Researcher: The target is CheW, a bacterial adaptor protein in chemotaxis. Its sequence is: MNQVTPQNYCTFYLDKYYFGIEVEQVQEIIRFQEITPVALAPDVVKGLINLRGQIVTAIDLRSLLELPERAEGEVPMNIVVRTPLGAFSLLADRVGDVLELSDDSFEAPPDNLSGMARELIQRAYKLDNTLLLTMAIKKVVSSEVLNRRQSAA

The starting minibinder has 66 residues: SKYRESYLLQVEFWESLFKEAGDPNVKKALLGVILKMEELFKKGGDEDKKENYIYFKEYYRKKKAQ

Where does it sit?

Modeller: Its first two helices cover a largely hydrophobic surface including target Val45, Leu48 and Ile55, and reach the target helix around Leu146. Its third helix lies near target Val98. All structures and outcomes here are computed predictions, not measurements, and real binding may differ.

Researcher: The first candidate is E20Y, in helix 1, where Glu20 lies against target Ser143, Glu144 and Asn147. Does it improve binding, or is it a liability?

Modeller: Neither; it's predicted to be neutral. Tyrosine touches the same residues, suggesting that the charge is dispensable. The starting design remains the parent, the best design so far.

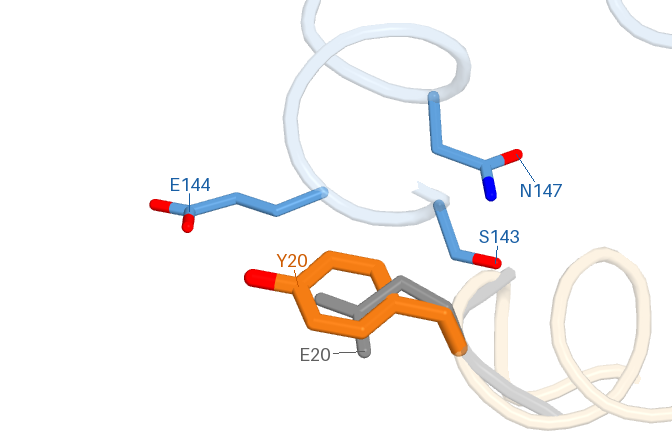
E20Y, with the old side chain gray, the new one orange, and target Ser143, Glu144 and Asn147 blue. Each close-up shows one of several predicted models, with close polar atoms joined by dashes; some don't hold up in repeat predictions, and the text doesn't count them.

Researcher: Binder Ile54, in helix 3, has no steady target contact. True or false: with I54M, the binder no longer binds as well as the parent.

Modeller: False; it's expected to bind about as well. Methionine makes no lasting contact either, so we keep isoleucine.

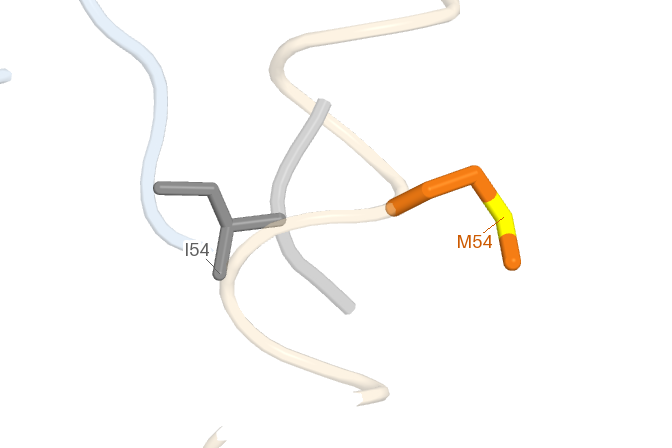
I54M, with the old binder overlaid on the new pose and no target residue close enough to draw.

Researcher: Binder Tyr7, in helix 1, also lacks a steady partner. What would you expect Y7N to do to binding, if anything?

Modeller: Probably strengthen it. Asparagine hydrogen-bonds to the backbone of target Gly53 and Ile55 and rests against Ile55, although binder Tyr3 loses its bond to target Arg52. The compact amide seems to suit exposed backbone better than a bulky ring. Y7N joins the parent.

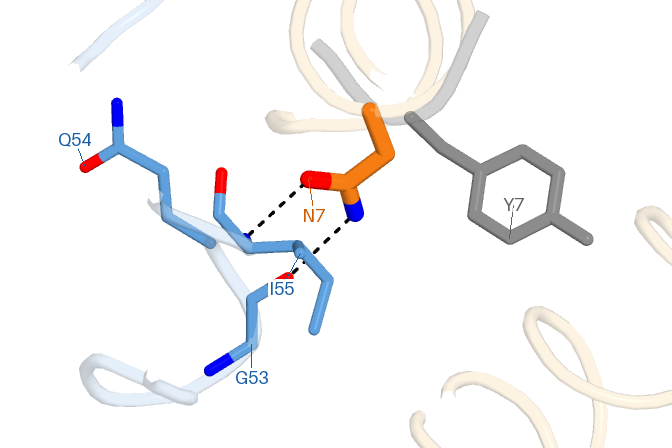
Y7N beside target Gly53, Gln54 and Ile55.

Researcher: Binder Leu17, in helix 1, touches target Pro42, Val45, Ser143 and Leu146, and its backbone bonds to Asn147. Is L17I an improvement or a liability?

Modeller: Neither, by prediction. Isoleucine keeps those contacts except Val45, so a similarly sized hydrophobe apparently suffices. Leucine stays.

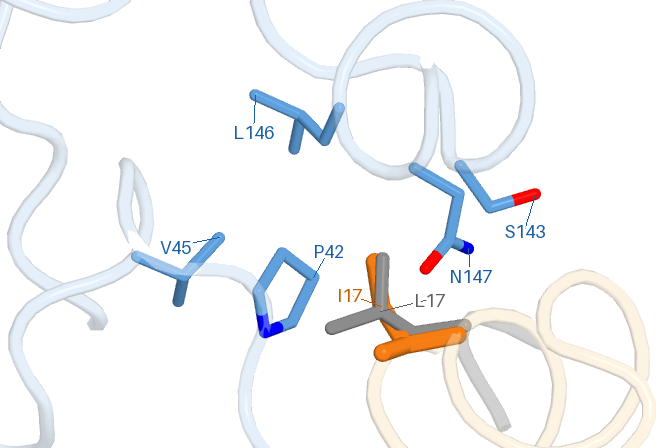
L17I among target Pro42, Val45, Ser143, Leu146 and Asn147.

Researcher: True or false: putting serine in that same patch, L17S, leaves binding weaker than the parent's.

Modeller: True; predicted binding is far weaker. The pose shifts, and serine retains only target Ser143 and the backbone bond to Asn147. Binder Ser16 also loses its hydrogen bond. Serine is probably too small and polar to cover the patch, so we keep leucine.

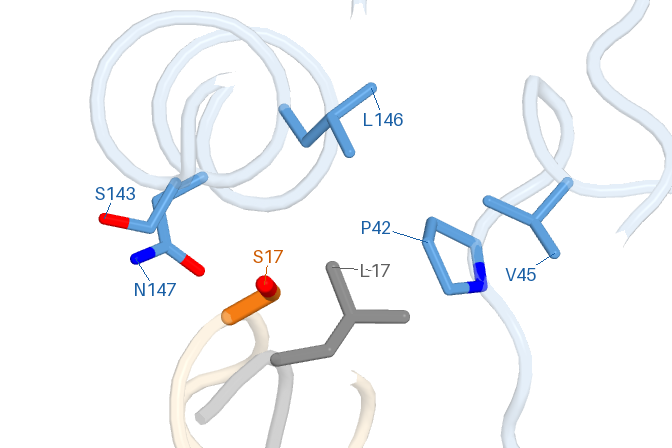
L17S among target Pro42, Val45, Ser143, Leu146 and Asn147.

Researcher: Binder Trp14, in helix 1, nestles among target Val38, Ala41, Val45, Leu48 and Thr57, hydrogen-bonding to Thr57. How would you expect W14F to affect binding?

Modeller: Probably weaken it. Phenylalanine loses Ala41 and the hydrogen bond, while binder Gln10 and Phe13 each give up an interaction with target Thr57. The indole's size and NH group may both matter, and tryptophan stays.

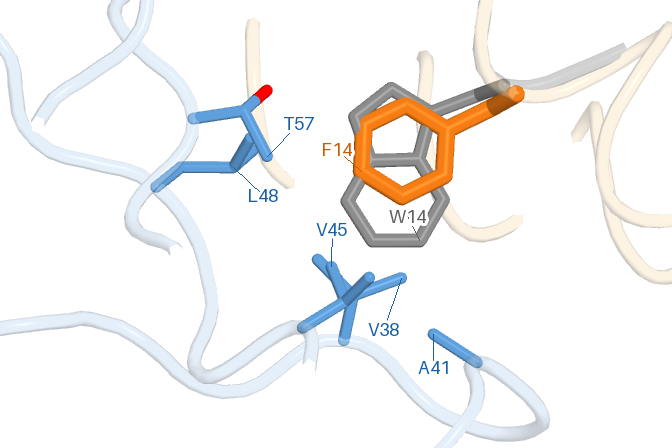
W14F among target Val38, Ala41, Val45, Leu48 and Thr57.

Researcher: Binder Phe41, in helix 2, rests on target Gly53 and Ile55. Does F41L help binding, or is it a liability?

Modeller: It's a large predicted liability in this parent, and is dropped. The binder can't be placed reliably, so there are no new contacts to interpret. The ring may help hold this particular design in position.

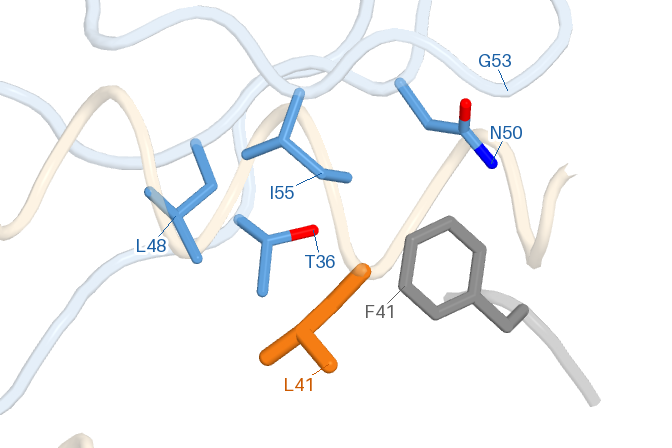
F41L overlaid on the earlier pose, near target Thr36, Leu48, Asn50, Gly53 and Ile55.

Researcher: Binder Ser6, in helix 1, only grazes target Gln54 and Ala87. True or false: S6N binds less well than the parent.

Modeller: False; modelled binding is about equal. Asparagine leans on Gln54 and hydrogen-bonds to the backbone of target Ile55 and Ala87. Those bonds may merely repay the cost of displacing water. Serine stays.

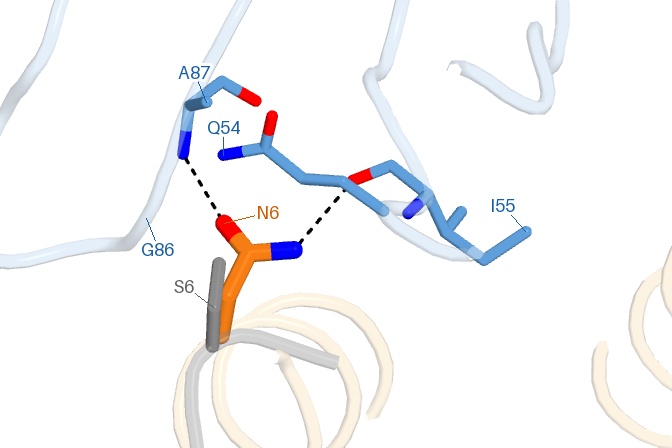
S6N beside target Gln54, Ile55, Gly86 and Ala87.

Researcher: Back to binder Leu17, on the patch around target Pro42 and Leu146. What should L17H do to binding?

Modeller: Probably weaken it. Histidine touches Pro42 and hydrogen-bonds to target Asn147 and the Leu40 backbone, but loses Val45, Ser143 and Leu146. Polar bonds seem a poor exchange for hydrophobic coverage here, so the parent is unchanged.

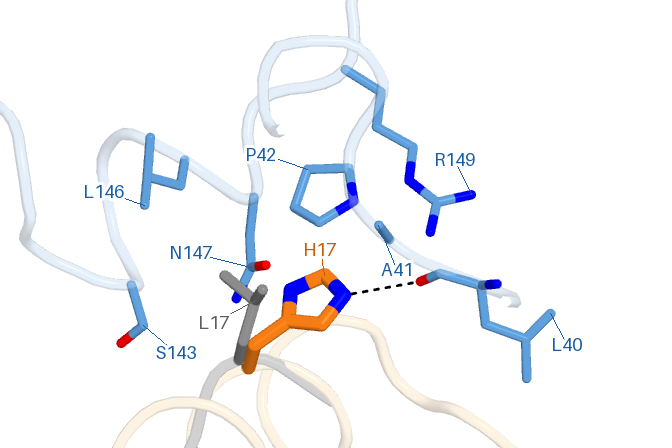
L17H near target Leu40, Pro42, Ser143, Leu146 and Asn147.

Researcher: Binder Asp23, in the loop after helix 1, just brushes target Leu40. Does D23E improve binding or hurt it?

Modeller: It improves predicted binding, and is carried forward. The longer glutamate still only skims Leu40, so the contacts don't explain the gain.

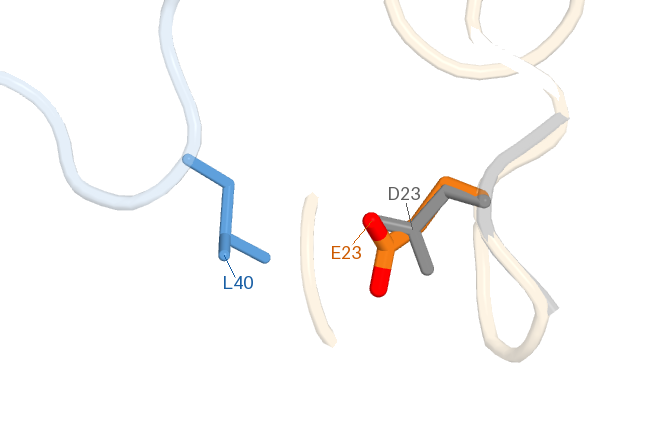
D23E beside target Leu40.

Researcher: Binder Asn7 bonds to the backbone of target Gly53 and Ile55. True or false: with N7T, binding falls below the parent's.

Modeller: True, it's predicted to bind less well. Threonine makes no steady contact, and binder Met37 loses touch with target Ile55. Polarity alone seems insufficient without the amide's reach and geometry. We keep asparagine.

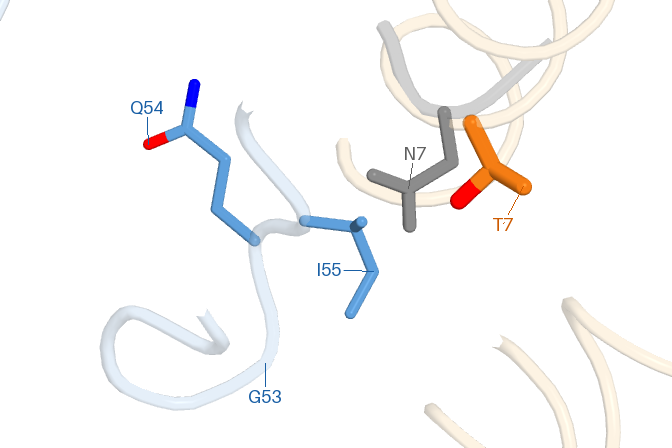
N7T beside target Gly53, Gln54 and Ile55.

Researcher: S6D puts a charge at binder Ser6, on the fringe of target Gln54 and Ala87. What effect on binding would you expect?

Modeller: Probably none. Aspartate only grazes Gln54, and the position appears tolerant of small polar residues. The mutation isn't kept.

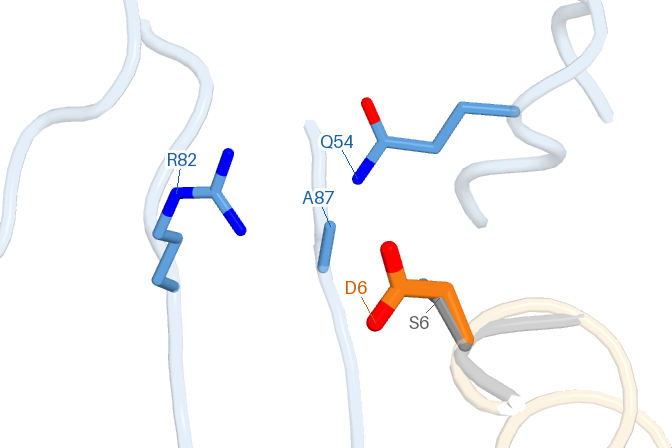
S6D near target Gln54, Arg82 and Ala87.

Researcher: Binder Lys49, in helix 3, has no lasting target contact. Is K49S a benefit or a liability?

Modeller: A large benefit to predicted binding. Serine hydrogen-bonds to target Asn50 and the Gly53 backbone, and binder Asp46 now meets target Arg52. A short hydroxyl probably fits against this turn where a long, flexible lysine cannot, and removing positive charge near Arg52 may help. K49S enters the parent.

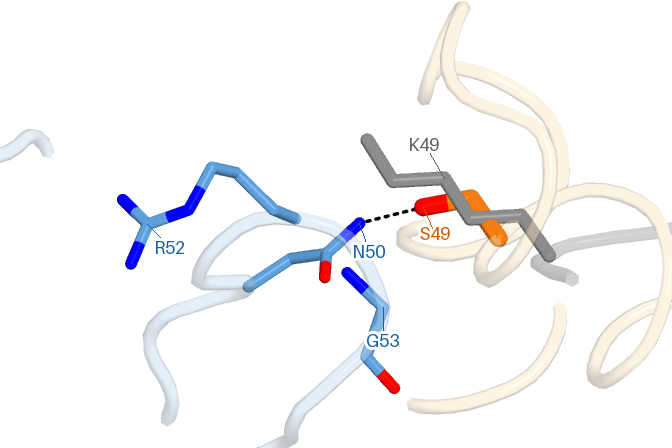
K49S beside target Asn50, Arg52 and Gly53.

Researcher: Binder Val26, in helix 2, makes no steady contact with CheW. True or false: V26A no longer binds as well as the parent.

Modeller: False; computed binding is much the same. Alanine finds no partner either, and binder Glu20 loses target Glu144 and Asn147 at no apparent cost. Valine stays.

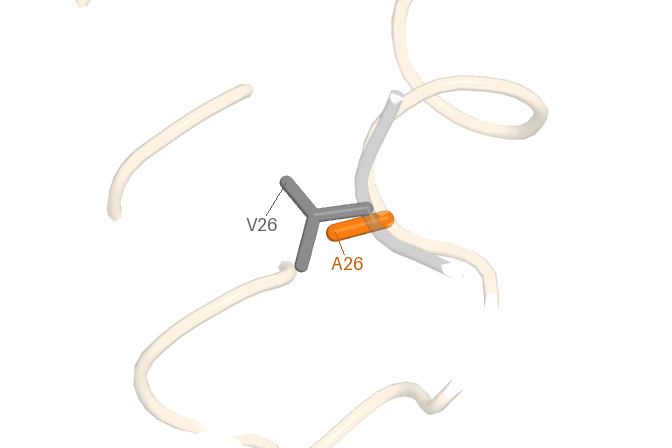
V26A, with no target residue near enough to show.

Researcher: Binder Phe41 still lies on target Gly53 and Ile55. What would you expect F41L to do to binding in the current parent?

Modeller: Probably nothing. Leucine keeps both contacts, though it isn't adopted. The same mutation is very costly before D23E and K49S are added. Perhaps binder Ser49 now secures this region enough to make the ring dispensable, but the comparison doesn't separate those two mutations.

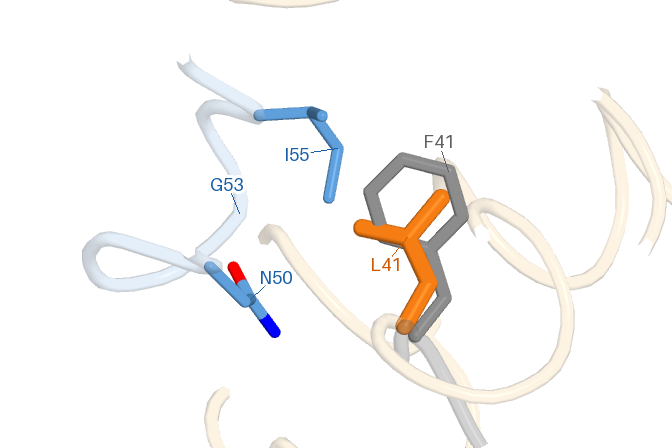
F41L beside target Asn50, Gly53 and Ile55.

Researcher: Binder Leu9, in helix 1, touches target Leu85 and Gly86. Does L9F improve binding, or is it a liability?

Modeller: Neither; it's modelled as neutral. Phenylalanine retains only Leu85, and extra bulk seems to offer nothing against this loop. Leucine stays.

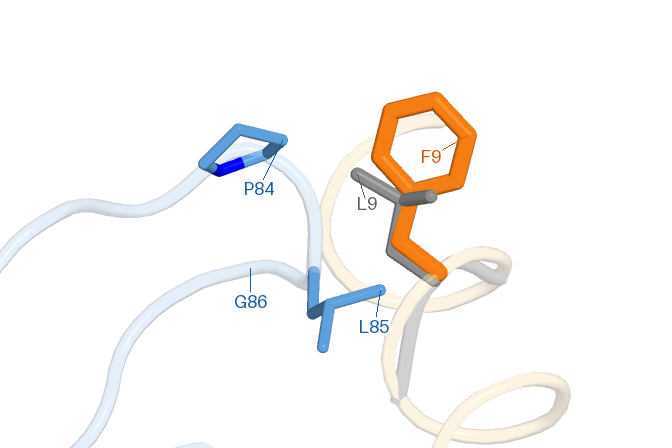
L9F beside target Pro84, Leu85 and Gly86.

Researcher: Which candidate ranks best overall?

Modeller: The one carrying Y7N, D23E and K49S, predicted to bind far better than the start, with a confidently modelled interface. Its sequence is: SKYRESNLLQVEFWESLFKEAGEPNVKKALLGVILKMEELFKKGGDEDSKENYIYFKEYYRKKKAQ

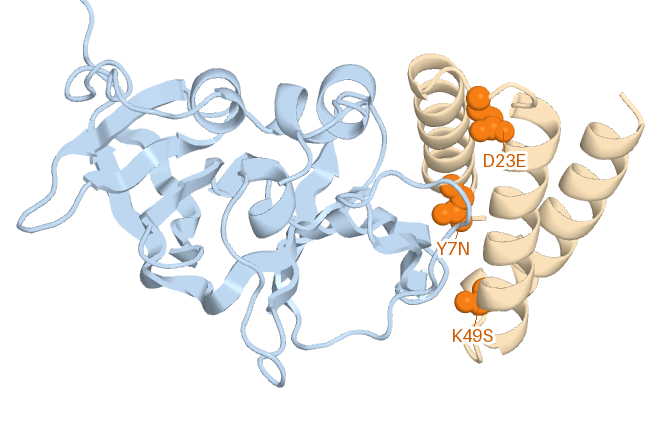
The final complex, with CheW pale blue, the binder pale orange, and the side chains changed by Y7N, D23E and K49S as orange spheres.

Researcher: What does this target want from a binder?

Modeller: The predictions favor a hydrophobic centre on helix 1, with tryptophan at binder position 14 against target Val45, Leu48 and Thr57, and leucine or isoleucine at 17 against target Pro42 and Leu146. Binder Gln10, Phe13 and Leu40 also sit in the interface, though no candidate tests them.

Around target Asn50 to Ile55, they favor compact side chains that hydrogen-bond to exposed backbone: asparagine at binder position 7 and serine at 49. Phenylalanine is the safer choice at 41, since tolerance of leucine depends on the rest of the design. Glutamate is preferred at 23, for unclear reasons.

They argue against serine or histidine at 17, phenylalanine at 14, tyrosine or threonine at 7, and lysine at 49. The mutations at binder positions 6, 9, 20, 26 and 54 change little, and extra hydrogen bonds alone don't guarantee stronger predicted binding.